Side-chain swaps in a minibinder against a DUF3572 domain-containing protein

The site on this target, a DUF3572 domain-containing protein from Sphingomonadales, is a helical surface where leucines, alanines and other nonpolar residues lie among polar and charged ones. A binder has to cover the nonpolar parts closely while leaving each polar group either a partner or access to water.

Target sequence: MRPEHPDGKQQAPANGEEAGTLALMALAWTLNDERRAERLLALTGLDADALRAGIGNPATLRAVLEFLADHEPDLIGCADALGIEPTALVAARWELGR

Starting design, an 84-residue minibinder: QDYLERLAEKYMRRIKNPRAYEILEKLFEKARKKGKSEIAEPIIPIYIIIIRLVEESGDEGSEELIEEIIKEAEERIEKIFKSQ

Backbone model:
Amino acid sequence: MRPEHPDGKQQAPANGEEAGTLALMALAWTLNDERRAERLLALTGLDADALRAGIGNPATLRAVLEFLADHEPDLIGCADALGIEPTALVAARWELGR
Amino acid sequence: QDYLERLAEKYMRRIKNPRAYEILEKLFEKARKKGKSEIAEPIIPIYIIIIRLVEESGDEGSEELIEEIIKEAEERIEKIFKSQ
Repeated sequence: MRPEHPDGKQQAPANGEEAGTLALMALAWTLNDERRAERLLALTGLDADALRAGIGNPATLRAVLEFLADHEPDLIGCADALGIEPTALVAARWELGR
Repeated sequence: QDYLERLAEKYMRRIKNPRAYEILEKLFEKARKKGKSEIAEPIIPIYIIIIRLVEESGDEGSEELIEEIIKEAEERIEKIFKSQ
């Protein structure tokens, strides 16, 4: 099953809640690999407390998507794992920054 | 979806705190029974990872922090289910 429903909405999020969900999936994917997780945490400065707050914090979730966007292989790898287009992750970053 | 289920199962084996394991397992099963709670399903693996990071730190007070994190996870998941 894909993270989004197979309808005419495509894989791009329609609102901030959908964008936040995509970012959470991306965060879980990023943390699943020790080297990726170390890079994310080192570059963002996030610790356990910040990750806890980040689940409900658009700025933190946007930072995760920015981290992925800065390294194309990770962006593509995340999109493949989630069954979505990389542009959906870019769109989610935009929605969270509005 | 299938990815998130495999992710959650993988990380459940990593948790060493028995109370955290029990509560997160219950939260995972609740999310699965509720069907597609799209927001709840990715949150559980994230909390599992957060708890593992605290366990690995070995700092004094880690057990108290883990209890706090578990309580937060329960509250956040329940809020999501009530809003749907």

All structures and binding effects described here come from computation, not from measurement. Each trial makes one or more swaps in the running best, which at first is the starting design, and is judged against it. In that design, the binder's helix 1 lies against target M25, A28, W29, N32 and L82. Helix 3 covers a nonpolar patch that includes target L24, L27, L31 and I55, and helix 4 faces target R52.

Trial 1. Y47F removes the hydroxyl from a tyrosine in binder helix 3 that rests against target I55. The predicted effect is strongly negative, and the swap is dropped. The variant has no reliable placement on the target, so its contacts cannot be read. Phenylalanine keeps the ring, which suggests that the hydroxyl matters, but the contact with I55 does not explain why.

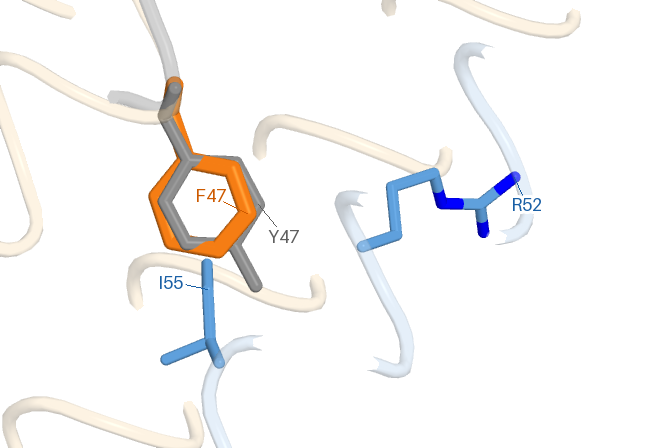
Y47F laid onto the earlier design's pose near target R52 and I55, with the old side chain in gray, the new one in orange and target residues in blue. In every panel, a dashed line is a polar contact in that particular model; the discussion ignores those that don't recur across predictions.

Trial 2. I46V shortens a helix 3 side chain that sits among target L24, L27, A28 and I55. This has a negative predicted effect, and I46 stays. The binding pose becomes uncertain. Valine may fill the nonpolar patch less completely, at a cost that the surrounding residues of this design do not make up.

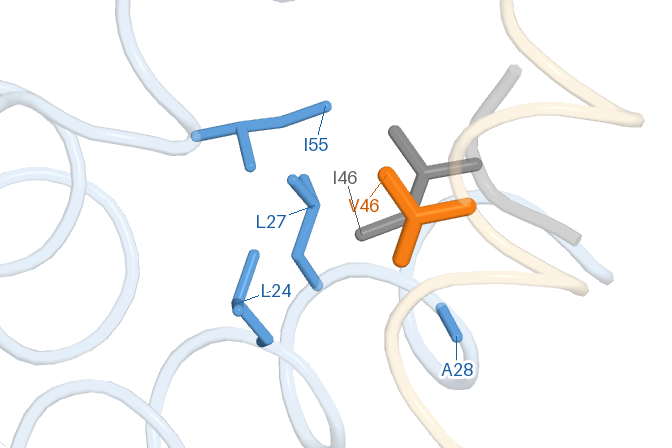
Close-up of I46V with target L24, L27, A28 and I55.

Trial 3. I46K/I69L puts lysine in place of the isoleucine that meets target L24, L27, A28 and I55, and leucine in place of a helix 4 isoleucine lying against target R52. Together their predicted effect is negative, so neither is kept. No dependable pose emerges. A charge in the nonpolar patch is the more obvious liability, although the two swaps cannot be separated here.

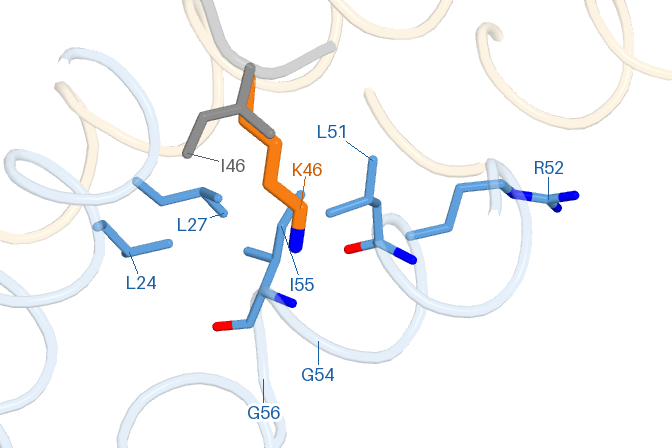
I46K laid onto the earlier design's pose, with target residues including L24, L27, R52 and I55.

Trial 4. K36L/E72Q changes a binder loop lysine that has no consistent target contact, along with a helix 4 glutamate that lies against target R52 and forms a salt bridge with it. The pair is rejected, with a strongly negative predicted effect. How the variant would sit on the target is unresolved. Glutamine has about the size of glutamate but no charge, so loss of the salt bridge is a plausible cause, though K36L may contribute.

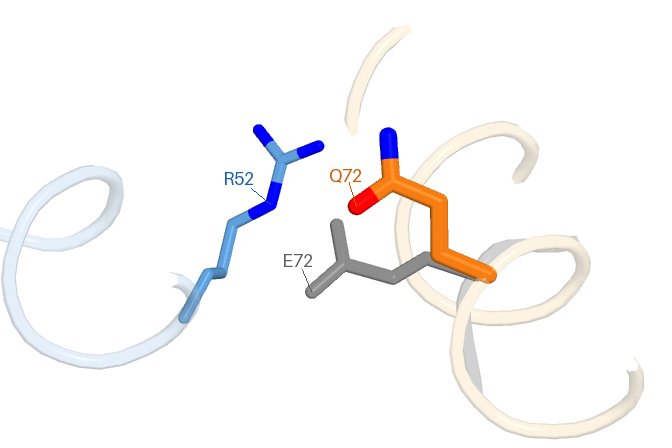
E72Q laid onto the earlier design's pose beside target R52.

Trial 5. I39N makes a helix 3 residue polar where the isoleucine only grazes target T21. The predicted effect is negative, and the running best is unchanged. The complex is no longer modelled with confidence. So faint a contact does not account for the result; the isoleucine may instead support the binder's own helix or packing.

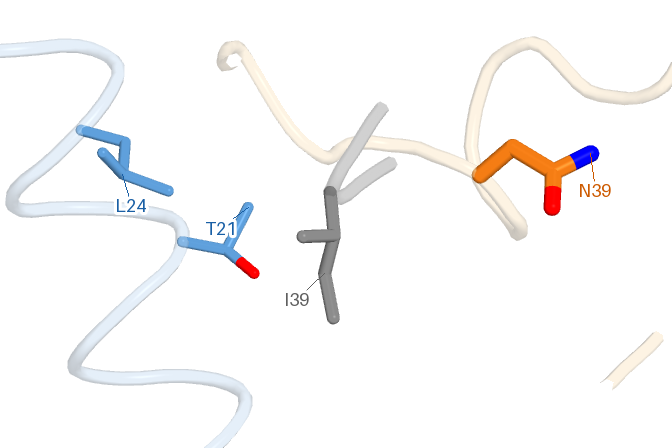
I39N laid onto the earlier design's pose near target T21 and L24.

Trial 6. E72K reverses the charge of the binder glutamate paired with target R52. A large negative effect is predicted, and E72 is retained. The variant finds no trustworthy pose. Lysine would both remove the salt bridge and bring a positive charge up to the arginine. Because this swap is made alone, it supports the charge-based reading of trial 4.

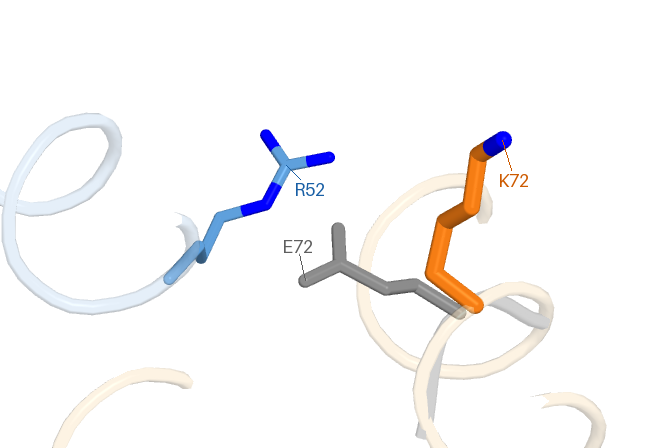
E72K laid onto the earlier design's pose beside target R52.

Trial 7. P42L replaces a helix 3 proline that nestles against target L24 and M25. Here the predicted effect is strongly negative, and the proline stays. The placement of the binder becomes doubtful. Leucine is also nonpolar, but it reaches farther and lacks the ring that constrains the backbone, so shape probably matters more here than hydrophobicity alone.

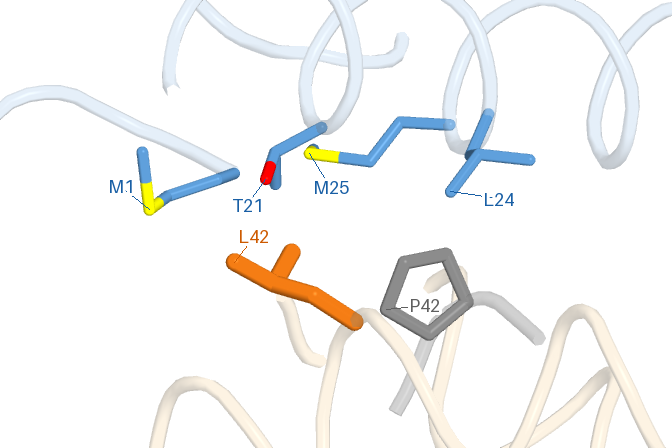
Close-up of P42L with target M1, T21, L24 and M25.

Trial 8. Y11N shrinks a helix 1 tyrosine that lies against target N32 and hydrogen-bonds to both its side chain and its backbone. The predicted effect is positive, and this variant becomes the running best. Binder N11 still hydrogen-bonds to N32, although the backbone bond and the ring packing are gone. A compact amide may suit this polar spot better than a bulky ring, even with less contact.

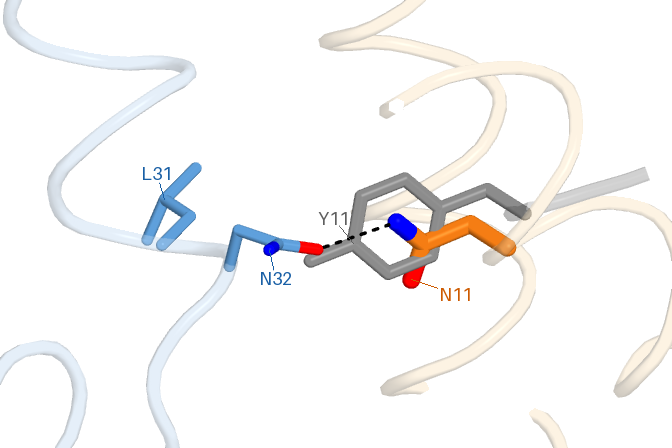
Close-up of Y11N with target L31 and N32.

Trial 9. A40Y/I46D, made on the design carrying N11, enlarges a helix 3 alanine with no regular target contact and puts an acid where I46 meets target L24, L27, A28 and I55. The predicted effect is large and negative, and both swaps are discarded. The pose cannot be established. Burying a carboxylate among nonpolar residues is usually costly, but the added tyrosine could also disturb the binder.

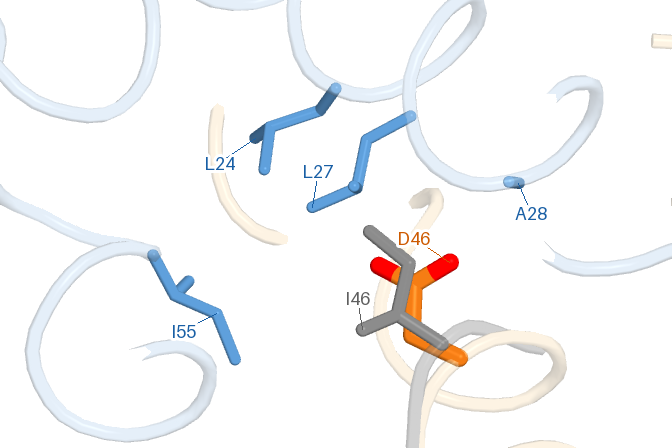
I46D laid onto the earlier design's pose among target L24, L27, A28 and I55.

Trial 10. Y47F returns, now alongside N11, at the binder tyrosine that contacts target I55. Its predicted effect is again strongly negative, so Y47 remains. As before, no convincing pose is found. The same result in both backgrounds strengthens the case for the hydroxyl without revealing its role.

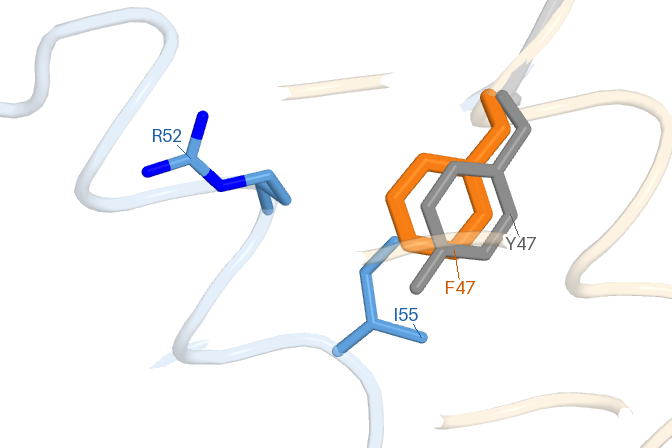
Close-up of Y47F with target R52 and I55.

Trial 11. I69D places an acid at the helix 4 position where isoleucine lies against target R52. The swap has a strongly negative predicted effect and is not kept. The binding arrangement is left uncertain. Although aspartate could in principle pair with arginine, binder E68 and E72 already do so. Another acid may crowd like charges together while removing a nonpolar surface that fits against the arginine.

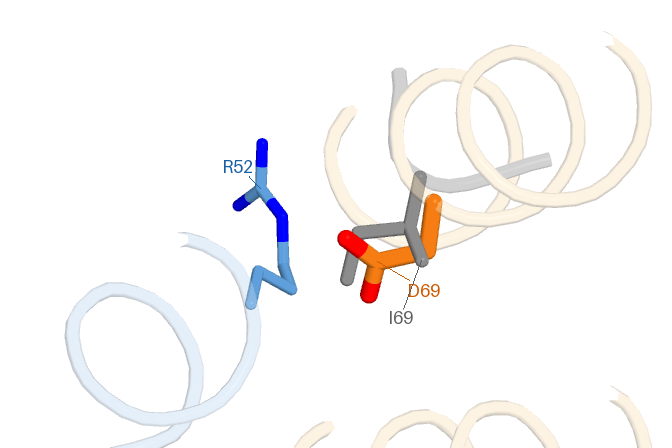
I69D laid onto the earlier design's pose beside target R52.

Trial 12. L7Y/E72Q enlarges a helix 1 leucine that touches target A28 and N32, and neutralizes the glutamate bridged to target R52. For this combination the predicted effect is strongly negative, and the running best stands. There is no reliable pose to inspect. The loss fits the earlier trials that remove the charge of E72, so it says little about tyrosine at position 7 on its own.

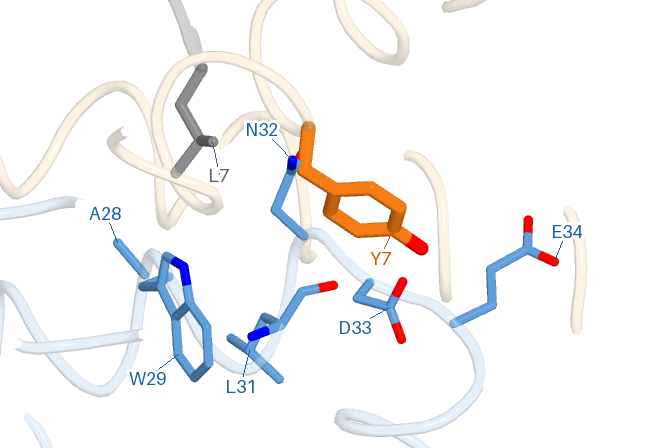
L7Y laid onto the earlier design's pose, with target residues including A28, W29 and N32.

Trial 13. I69Y substitutes an aromatic ring for the binder isoleucine against target R52. The predicted effect is negative, and I69 is kept. Y69 still lies against R52. Relative to the running best, binder Y3 gains contact with target L82 and binder I49 with target A28, but binder R76 loses its hydrogen bond to the R52 backbone. The larger ring may shift the way the helices sit, and the added packing evidently does not compensate.

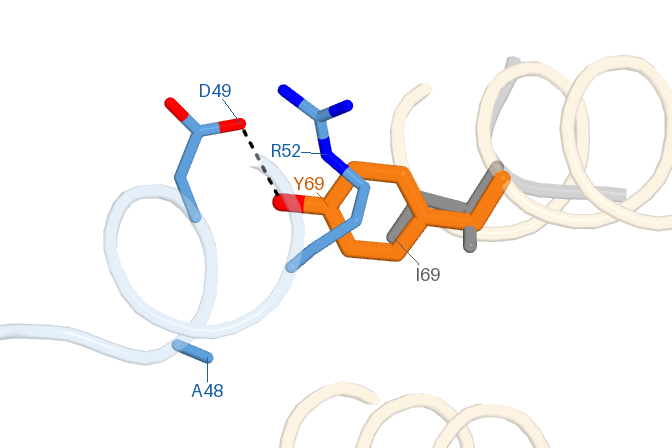
Close-up of I69Y with target A48, D49 and R52.

Trial 14. P42A trims the binder proline that contacts target L24 and M25. With a strongly negative predicted effect, the swap is set aside. A42 only brushes those residues, and the hydrogen bond from binder R76 to the target R52 backbone disappears. Since a smaller and a larger side chain both do poorly, the particular shape of proline, or its effect on the helix, is probably what this position needs.

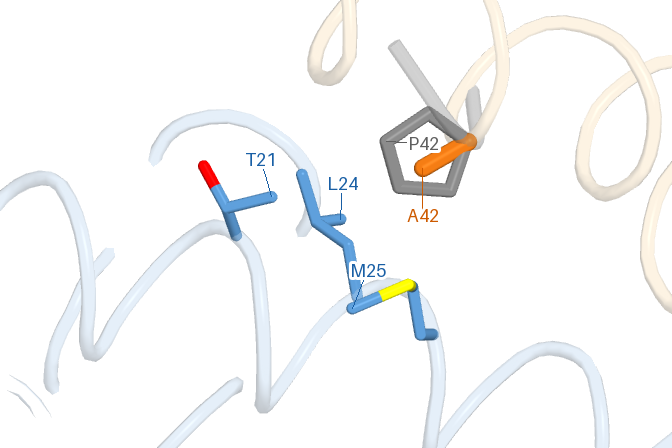
Close-up of P42A with target T21, L24 and M25.

Trial 15. I46V/I49V shortens two helix 3 isoleucines, the first touching target L24, L27, A28 and I55 and the second target L31. The predicted effect is negative, and neither swap is adopted. V46 keeps L24, A28 and I55 but no longer reaches L27, while V49 still meets L31. The pair seems to give up nonpolar packing without adding any new interaction.

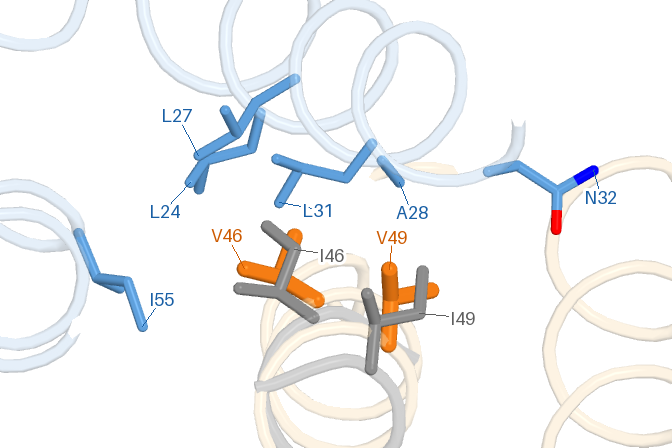
Close-up of I46V/I49V with target L24, L27, A28, L31, N32 and I55.

Trial 16. P42L is tried in the design carrying N11, again replacing the proline against target L24 and M25. The prediction is once more a large negative effect, and P42 stays. The pose is again in doubt. The preference for proline thus appears to hold with either residue at binder position 11.

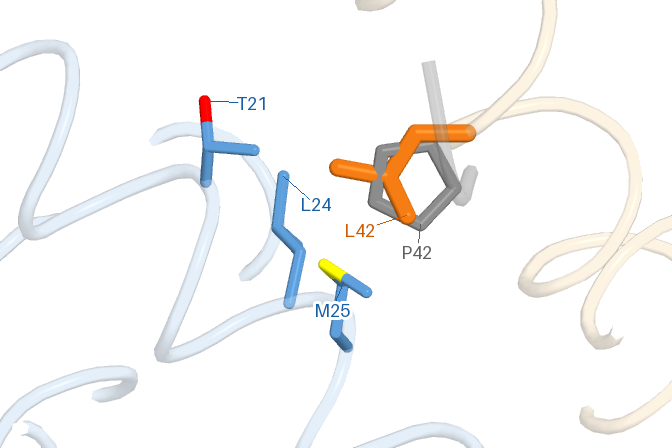
Close-up of P42L with target T21, L24 and M25.

Trial 17. I46V/I49N shortens the binder isoleucine among target L24, L27, A28 and I55 and puts an amide in place of the one against target L31. The predicted effect is strongly positive, and both swaps enter the running best. N49 hydrogen-bonds to the backbone of A28 and still touches L31, while V46 holds all the contacts of I46, including L27. Binder L53 gains contact with L31, and binder L7 loses A28. This variant differs from that of trial 15 only at position 49, so asparagine is favored over valine there, probably because its backbone hydrogen bond helps seat helix 3. Whether V46 helps or is merely tolerated is unknown, as N49 is not tested with I46.

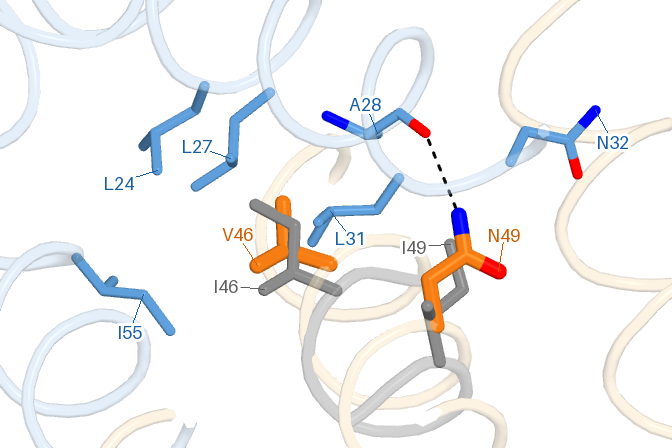
Close-up of I46V/I49N with target L24, L27, A28, L31, N32 and I55.

Trial 18. E56R reverses the charge of a helix 3 glutamate that sits close to the similarly charged target E34. This swap has a positive predicted effect and joins N11, V46 and N49 in the running best. R56 lies against E34 and forms a salt bridge with it, while binder L53 trades its contact with target L31 for one with L41. Turning a repulsion into an attraction is the likely source of the gain.

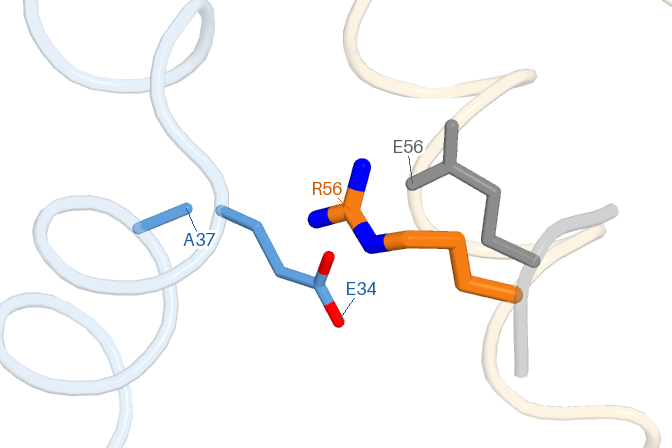
Close-up of E56R with target E34 and A37.

Trial 19. N11Y/I50Y restores tyrosine where binder N11 hydrogen-bonds to target N32, and adds a ring where binder I50 lies against target L51 and R52. The predicted effect is strongly negative, and both are rejected. The variant cannot be placed with confidence. Undoing the swap of trial 8 probably costs something, and Y50 may be too bulky for its site, but their shares are not resolved.

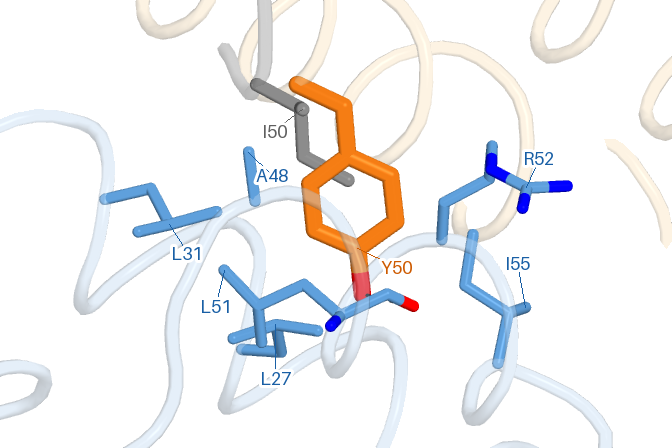
I50Y laid onto the earlier design's pose, with target residues including L27, L31, L51 and R52.

The best design overall is that of trial 18, which carries Y11N/I46V/I49N/E56R. Its predicted binding is far better than that of the starting design, and its interface is modelled with confidence.

Final sequence: QDYLERLAEKNMRRIKNPRAYEILEKLFEKARKKGKSEIAEPIIPVYINIIRLVERSGDEGSEELIEEIIKEAEERIEKIFKSQ

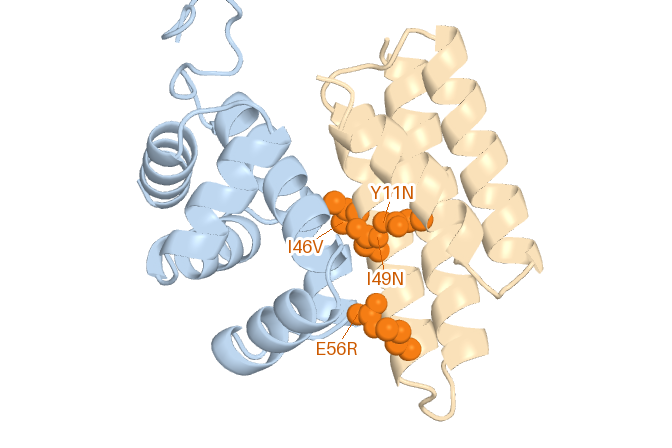
The whole final complex, with the target in pale blue, the binder in pale orange and the side chains that differ from the start as orange spheres.

For this target, the predictions favor a closely fitted nonpolar center on binder helix 3: proline at 42 against target L24 and M25, a branched aliphatic residue at 46 among target L24, L27, A28 and I55, and tyrosine at 47 against I55. Valine at 46 is favored only in the company of N49. Binder I43, I50 and L53 extend this surface, and Y3, L4 and L7 add packing from helix 1, although none of these is tested alone.

Around that center, the predictions favor specific polar partners. These are asparagine at 11 for target N32, asparagine at 49 for the backbone of target A28, and arginine at 56 for target E34. Target R52 is best met by glutamate at 72 and isoleucine at 69, with binder E68 also forming a salt bridge in the model.

The predictions argue against replacing P42, removing the hydroxyl of Y47, making I39 polar, putting an acid or an aromatic ring at 69, and placing like charges next to target R52 or E34. A charge at 46, a neutral residue at 72 and tyrosine at 7 or 50 also look unfavorable, but that evidence comes only from paired swaps.